# Substitutions in a helical minibinder against a Clostridium DUF2508 family protein

Target, a DUF2508 family protein from Clostridium (possibly one domain of it): MDRKKVIEMICDYNKYDEEQKQIINYLEEARVEWENARICFQFVSDPKLIDLVIYKEDEAKAKYVYFLSLAKEKGIKLDATLMVE

Starting binder, 67 residues: HKKESKEEKEKFIARIEKRMEFLKEDIKILIDALKKTKDPGERKALVEAYITKLDLYDELEFILFFL

Backbone model:
């Protein structure tokens, strides 16, 4: 998984206030945690642990999606638009 | 970005959702195979396929999120 770093998706990071910058940091931390959880599959050798790793990945993704939604709510512009003309 | 009918947007969303459904089915099959495999080479290939399908599913989901 090569999710872009949050800071690379943001225009004008330095113009955001302290609360917005903290949300951006939380989002980046959640992204890293999610990436690590997904990489964990490469090291699982016990098939009985597959469900555990899936649950951990689901949890990490939920955190990422939550902070992504919070960033959008707080007016942080994330340039993920693929519908440019 | 010219005029885009409501129908064209709905068709685009439907195509994305249908692709995500196929990916979800593929992912279930890959998980079942991962639970059964004993061969390290096969396991590595299955993990790579699984991660590829997950990444694509997530990209499509985020496209819908930002619409």
């Amino acid at each position: 998984m090569d999710r872009k770093k949050v800071i690379e998706m943001i225009c004008d990071y330095n113009k955001y206030d302290e609360e917005q910058k903290q949300i951006i940091n939380y989002l980046e931390e959640a992204r890293v945690e999610w990436e690590n959880a997904r990489i964990c599959f490469q090291f699982v050798s016990d098939p009985k642990l597959i469900d555990l790793v899936i649950y951990k990945e689901d949890e990490a993704k939920a955190k990422y999606v939550y902070f992504l939604s919070l960033a959008k709510e707080k007016g942080i512009k994330l340039d993920a638009t693929l519908m440019v003309e | 970005h010219k005029k885009e009918s409501k129908e064209e947007k709905e068709k685009f969303i439907a195509r994305i959702e249908k692709r995500m459904e196929f990916l979800k089915e593929d992912i279930k099959i890959l998980i079942d195979a991962l639970k059964k495999t004993k061969d390290p080479g096969e396991r590595k290939a299955l993990v790579e396929a699984y991660i590829t399908k997950l990444d694509l599913y997530d990209e499509l989901e985020f496209i819908l999120f930002f619409l």

The site lay mainly on the target's helices. At one end, target Phe41, Ile50 and Ile54 met hydrophobic side chains from both binder helices. In the middle, target Arg38 and Lys61 formed salt bridges with acidic residues of binder helix 2. At the other end, binder Phe62, Phe65 and Phe66 gathered around target Leu68.

All structures and binding outcomes here were predicted by computer, and none was measured.

## Trial 1: p.Arg43Leu

According to the structural model, p.Arg43Leu increased binding. Binder Arg43, in helix 2, had only grazed target loop residues Val44 and Ser45, whereas leucine settled against Ser45. Binder Leu34 also gained contact with target Ile50, and Ile51 with target Phe41, although Val47 left target Gln42. A compact, nonpolar side chain apparently seated this end better. The variant became the working design.

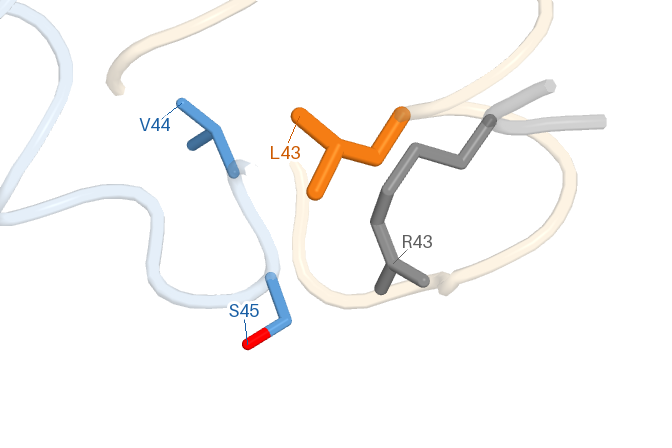
Binder p.Arg43Leu beside target Val44 and Ser45, with the old side chain in gray, the new one in orange and target residues in blue. Here and below, any dashes link polar atoms that lie close in one sampled model; the text follows the consensus of the predictions, so the two can differ.

## Trial 2: p.Val47Ile and p.Asp58Gln

As a result of p.Val47Ile and p.Asp58Gln, much predicted affinity was lost. No reliable complex emerged. In helix 2, binder Val47 had rested on target Phe41, and Asp58 had formed salt bridges with target Arg38 and Lys61. Neutral glutamine cannot form those bridges, but the larger isoleucine may also have contributed.

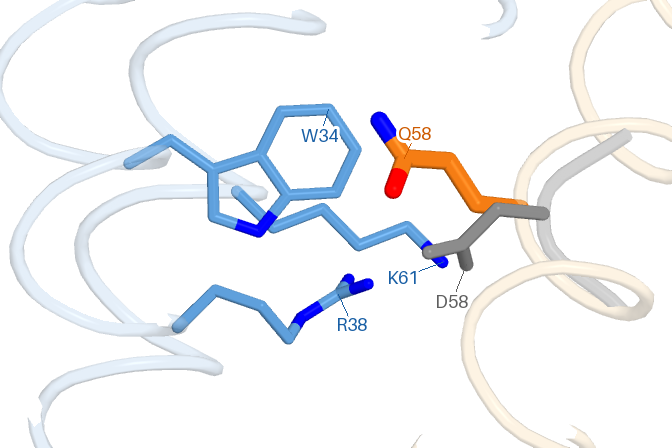
Binder p.Asp58Gln laid onto the earlier pose, with target Trp34, Arg38 and Lys61.

## Trial 3: p.Leu54Tyr

Carrying p.Leu54Tyr, the binder was predicted to be far weaker than the working design. Binder Leu54, midway along helix 2, had lain against target Arg38. The variant could not be placed with confidence, perhaps because a broad, rigid ring fitted poorly there.

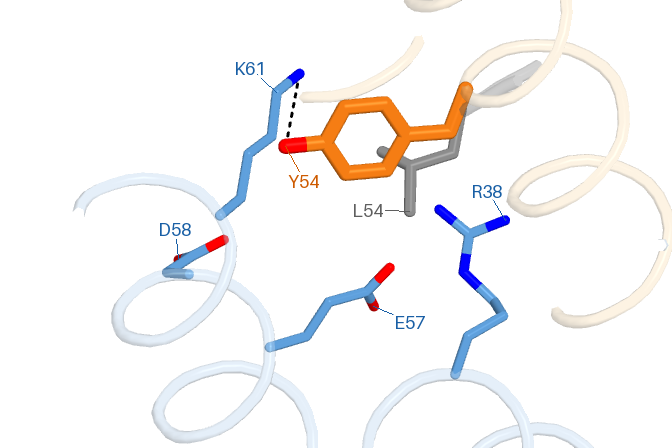
Binder p.Leu54Tyr with target Arg38, Glu57, Asp58 and Lys61.

## Trial 4: p.Asp55Glu and p.Phe65Ser

Predicted binding under p.Asp55Glu and p.Phe65Ser was severely impaired, leaving no dependable pose. Binder Asp55 had paired with target Arg38, and Phe65, near the end of helix 2, had covered target Leu68, Ser69 and Lys72. Glutamate retained the charge while serine removed the ring, making serine the likelier, though unproven, cause.

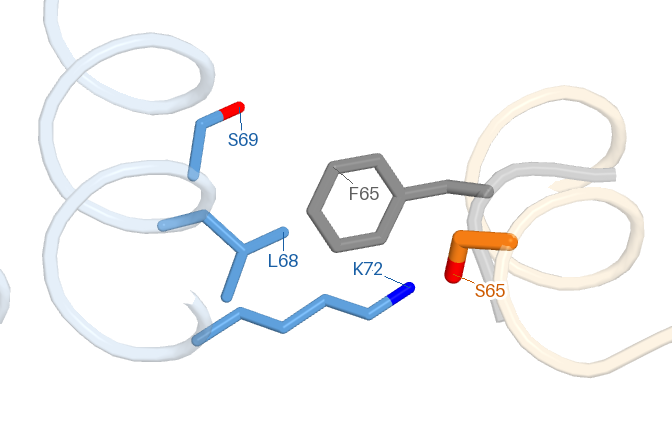
Binder p.Phe65Ser laid onto the earlier pose, with target Leu68, Ser69 and Lys72.

## Trial 5: p.Leu34Phe and p.Asp58His

Applied to the working design, p.Leu34Phe and p.Asp58His strongly disfavored predicted binding. The binder's placement became uncertain. Its Leu34, in helix 1, had touched target Ile50, and its Asp58 had bridged target Arg38 and Lys61. Either added bulk at 34 or lost negative charge at 58 could have been responsible.

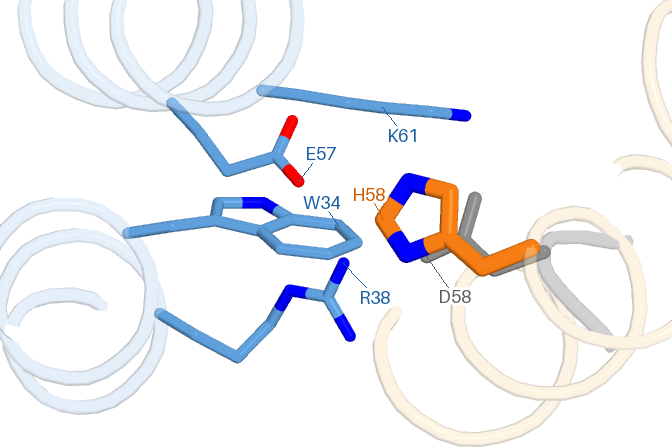
Binder p.Asp58His laid onto the earlier pose, with target Trp34, Arg38, Glu57 and Lys61.

## Trial 6: p.Tyr57Glu and p.Asp58Ile

When p.Tyr57Glu and p.Asp58Ile were introduced, the modelled complex was much weaker. The pose shifted. Binder Tyr57 had only brushed target Lys61; glutamate formed a salt bridge with it and touched target Trp34, but sat near the like-charged target Glu57. Binder Ile58 kept contact with Trp34 without aspartate's salt bridges. Binder Glu61 also lost its bridge to Lys61, and Phe62 left Trp34. Moving the acid one position along evidently did not compensate.

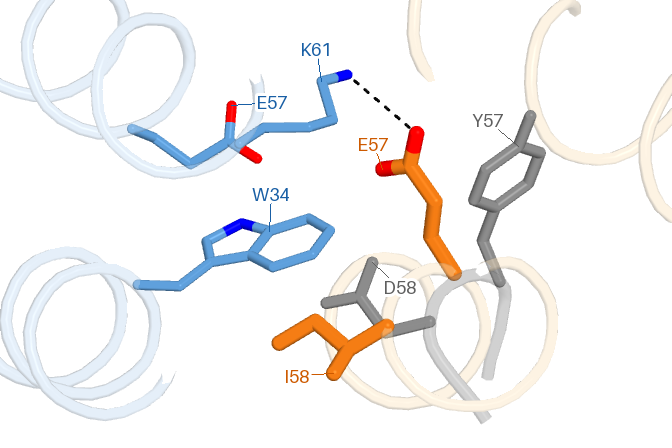
Binder p.Asp58Ile and p.Tyr57Glu with target Trp34, Glu57 and Lys61, the old binder laid onto the new pose.

## Trial 7: p.Phe65Leu

According to the structural model, p.Phe65Leu decreased binding. Binder Leu65 retained contact with target Leu68 and a backbone hydrogen bond to target Lys72, but lost the ring's packing against Ser69 and Lys72. This suggested that the position needed breadth as well as hydrophobicity.

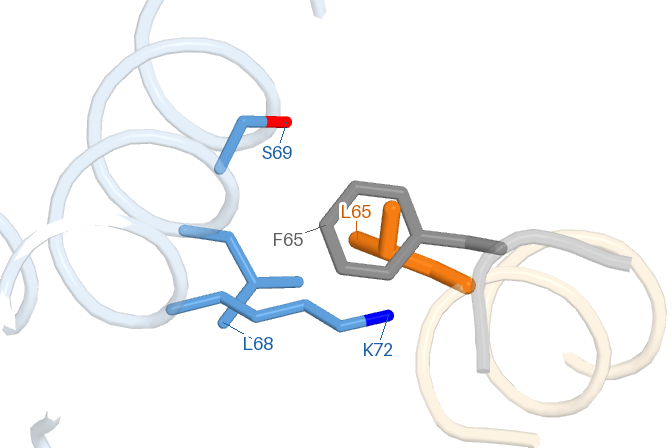
Binder p.Phe65Leu with target Leu68, Ser69 and Lys72.

## Trial 8: p.Leu34Met

As a result of p.Leu34Met, predicted affinity was gained. Binder Leu34 had reached target Ile50 alone, while methionine reached Phe41 as well. Its longer, flexible side chain probably filled the space between these hydrophobic residues better. The substitution joined Leu43 in the working design.

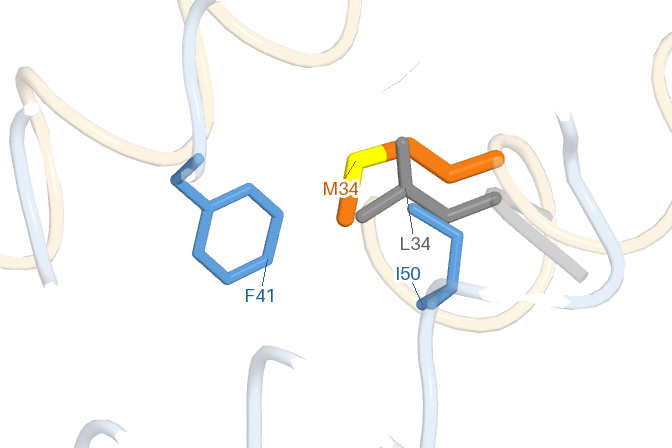
Binder p.Leu34Met with target Phe41 and Ile50.

## Trial 9: p.Leu43Glu

Carrying p.Leu43Glu, the binder was expected to be weaker than the working design. Binder Leu43 by then lay against target Ser45 and Pro47. With glutamate, the binder adopted a different pose in which this residue merely skimmed target Phe43. Like the original arginine, a charged side chain seemed less suited to this loop than leucine.

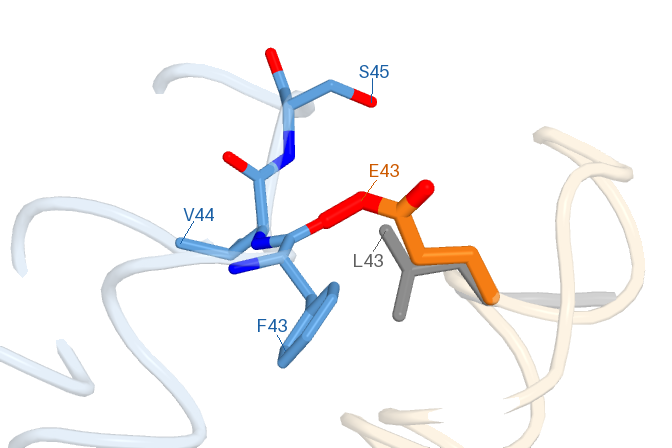
Binder p.Leu43Glu with target Phe43, Val44 and Ser45, the old binder laid onto the new pose.

## Trial 10: p.Phe65Val

Computed binding under p.Phe65Val was greatly impaired. The pose shifted, and binder Val65 met target Tyr26 instead of Leu68, Ser69 and Lys72. Valine is smaller than leucine and less favorable in a helix, either of which could explain its heavier cost.

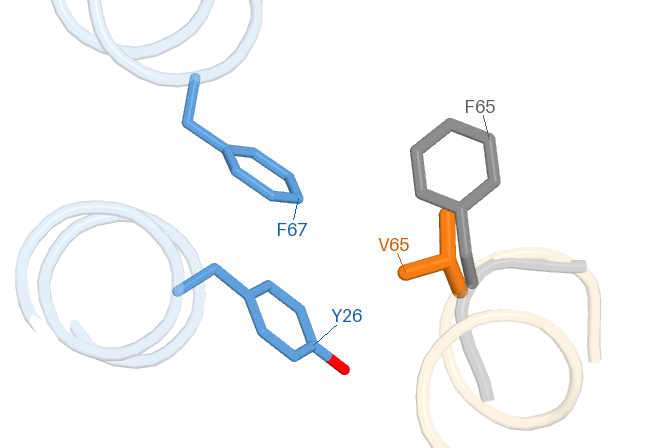
Binder p.Phe65Val with target Tyr26 and Phe67, the old binder laid onto the new pose.

## Trial 11: p.Phe62His

Applied to the working design, p.Phe62His strongly disfavored modelled binding. No credible pose was found. Binder Phe62, in helix 2, had nestled among target Trp34, Tyr64, Leu68 and Met83. Histidine's smaller, polar ring was probably a poor match for this hydrophobic pocket.

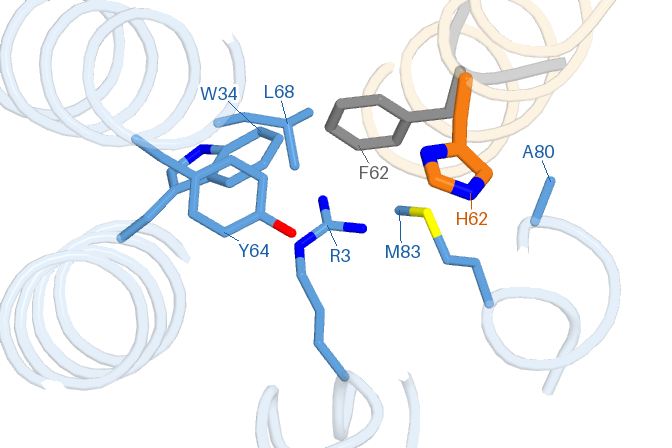
Binder p.Phe62His laid onto the earlier pose, with target Arg3, Trp34, Tyr64, Leu68, Ala80 and Met83.

## Trial 12: p.Ile51Gln and p.Leu54Lys

When p.Ile51Gln and p.Leu54Lys were introduced, the predicted complex was tighter. Binder Ile51 had leaned on target Arg38, Phe41 and Gln42; glutamine instead hydrogen-bonded to Gln42 and the Arg38 backbone. Binder Lys54 exchanged leucine's contact with Arg38 for a salt bridge to target Glu57, despite the nearby positive charge of target Lys61. Binder Asp58 lost its bridge to Arg38 but gained packing against Lys61, and Phe62 reached target Val65.

Polar partners appeared to suit this polar stretch, although neither substitution was tested alone. Both entered the working design.

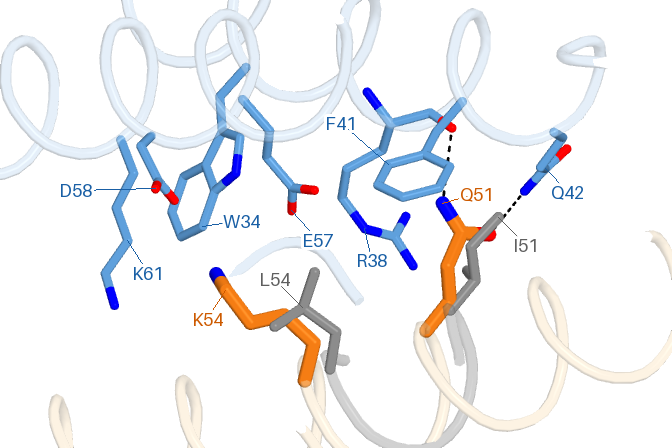
Binder p.Ile51Gln and p.Leu54Lys with target Trp34, Arg38, Phe41, Gln42, Glu57, Asp58 and Lys61.

## Trial 13: p.Val47Lys and p.Phe66Met

According to the structural model, p.Val47Lys and p.Phe66Met decreased binding. Binder Lys47 kept valine's contact with target Phe41 and added hydrogen bonds to the backbone of target Gln42 and Val44. However, binder Gln51 lost its bond to the Arg38 backbone, and Lys54 switched from target Glu57 to target Asp58. At the end of helix 2, Met66 retained target Ala80 but lost phenylalanine's contact with Leu68. Either substitution could have caused the decline.

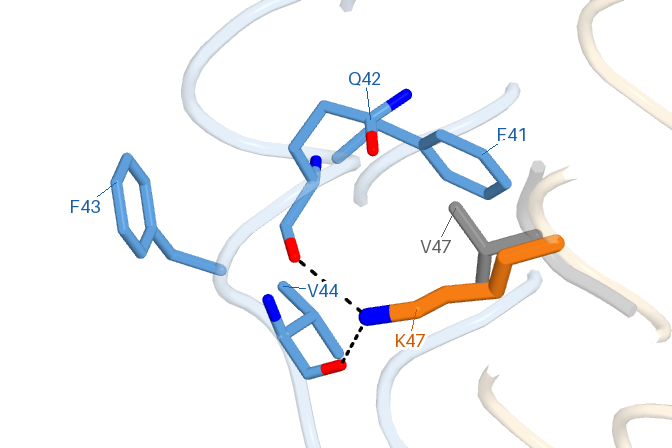
Binder p.Val47Lys with target Phe41, Gln42, Phe43 and Val44.

## Trial 14: p.Asp26Glu

As a result of p.Asp26Glu, predicted affinity was neither appreciably gained nor lost. Binder position 26, in helix 1, made no consistent target contact with either acid, so little change was unsurprising. The working design kept aspartate.

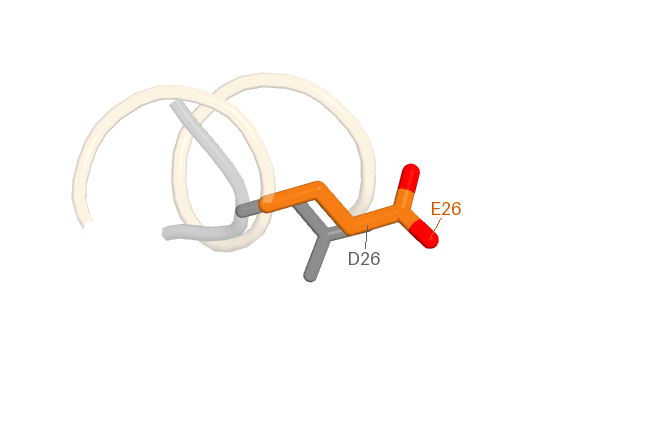
Binder p.Asp26Glu, with no target residue close enough to be drawn.

## Trial 15: p.Val47Lys and p.Phe65Val

Carrying p.Val47Lys and p.Phe65Val, the binder was predicted to be far weaker than the working design. Binder Lys47 added hydrogen bonds to the backbone of target Phe41, Gln42 and Val44, while Met34 left target Ile50 and Leu43 left target Pro47. Binder Val65 kept its backbone bond to target Lys72 but none of the ring's packing. Since p.Phe65Val had been very costly alone, it probably explained much of the loss.

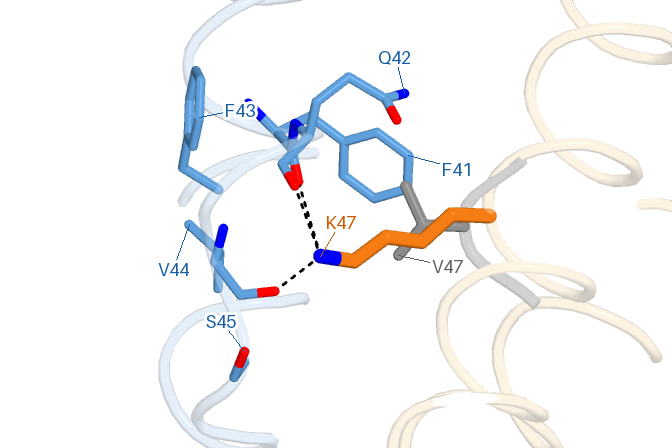
Binder p.Val47Lys with target Phe41, Gln42, Phe43, Val44 and Ser45.

## Trial 16: p.Val47Lys and p.Tyr57Phe

Modelled binding under p.Val47Lys and p.Tyr57Phe was impaired. Binder Phe57, like tyrosine, scarcely reached target Lys61. Binder Lys47 again bonded to the backbone of target Gln42 and Val44, while Gln51 traded the Arg38 backbone for target Glu57, and Lys54 turned to target Asp58. This recurring rearrangement pointed to Lys47, though it was never tested alone.

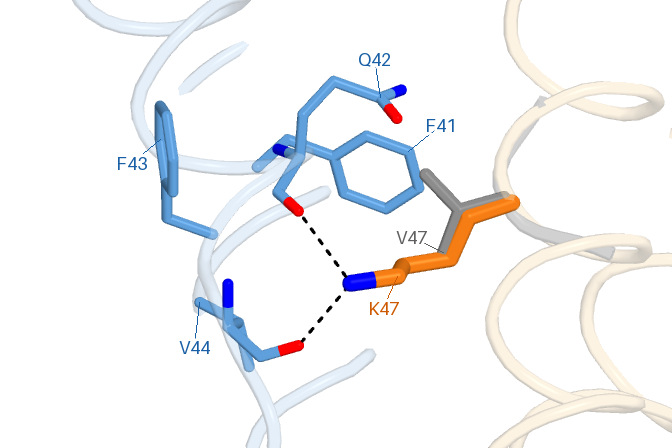
Binder p.Val47Lys with target Phe41, Gln42, Phe43 and Val44.

## Trial 17: p.Phe66Ser

Applied to the working design, p.Phe66Ser strongly disfavored predicted binding. The complex could no longer be modelled reliably. Binder Phe66 had spanned target Leu68 and Ala80, a nonpolar surface that small, polar serine presumably left uncovered.

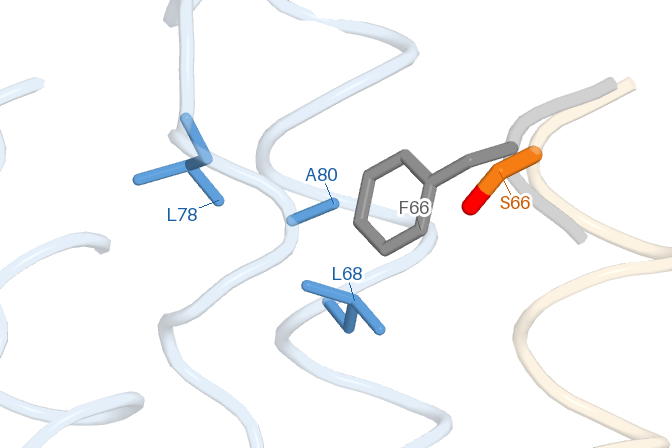
Binder p.Phe66Ser laid onto the earlier pose, with target Leu68, Leu78 and Ala80.

## Trial 18: p.Met34Tyr and p.Leu43Thr

When p.Met34Tyr and p.Leu43Thr were introduced, the computed complex was much weaker. Binder Tyr34 kept target Ile50 and hydrogen-bonded to the target Val44 backbone, but lost methionine's contact with Phe41. The shorter Thr43 gave up target Ser45 and Pro47. The new bond, along with one from binder Tyr50 to target Glu57, apparently did not offset the packing lost at both positions.

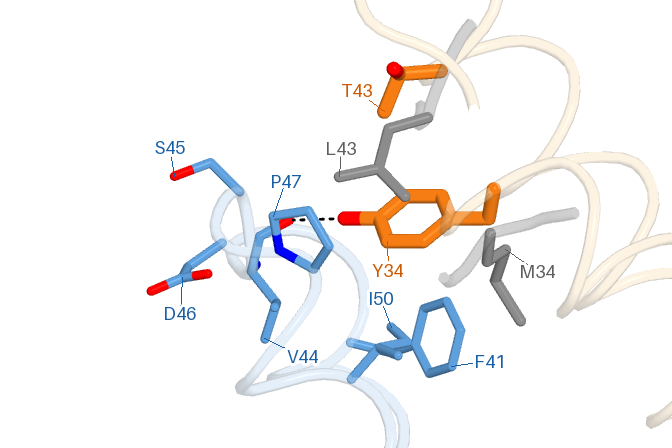
Binder p.Met34Tyr and p.Leu43Thr with target Phe41, Val44, Ser45, Asp46, Pro47 and Ile50.

## The best design and what the target favored

The best design came from trial 12 and carried p.Leu34Met, p.Leu43Leu's predecessor-replacing change p.Arg43Leu, p.Ile51Gln and p.Leu54Lys. It was predicted to bind far better than the starting binder, through a confidently modelled interface.

Final binder: HKKESKEEKEKFIARIEKRMEFLKEDIKILIDAMKKTKDPGELKALVEAYQTKKDLYDELEFILFFL

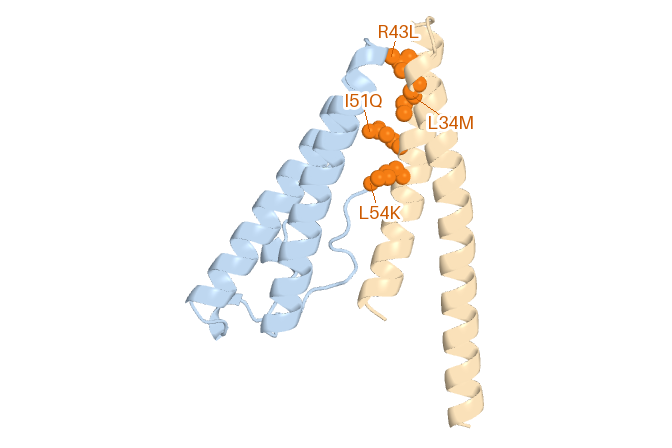
The final complex, with the target in pale blue, the binder in pale orange and side chains that differ from the start as orange spheres.

The predictions favored large, nonpolar aromatic side chains at binder positions 62, 65 and 66, around target Leu68. Histidine at 62, leucine or valine at 65, and serine at 66 each weakened predicted binding on their own.

At the opposite end, they favored flexible methionine at binder position 34, against target Phe41 and Ile50, and leucine at 43, against target Ser45 and Pro47. Charged residues at 43 fared worse. Small Val47 was best retained against target Phe41, since lysine's extra hydrogen bonds there never accompanied a net gain. Aromatic residues at 34 also looked unpromising, although these replacements at 34 and 47 were tested only in pairs.

Between these hydrophobic ends, the predictions favored matched polar groups: binder Gln51 and Lys54 together, facing target Gln42, the Arg38 backbone and Glu57, with acids at binder positions 55, 58 and 61 facing target Arg38 and Lys61. They argued against tyrosine at 54 and, less directly, against removing the acid at 58, which was only ever changed alongside another residue.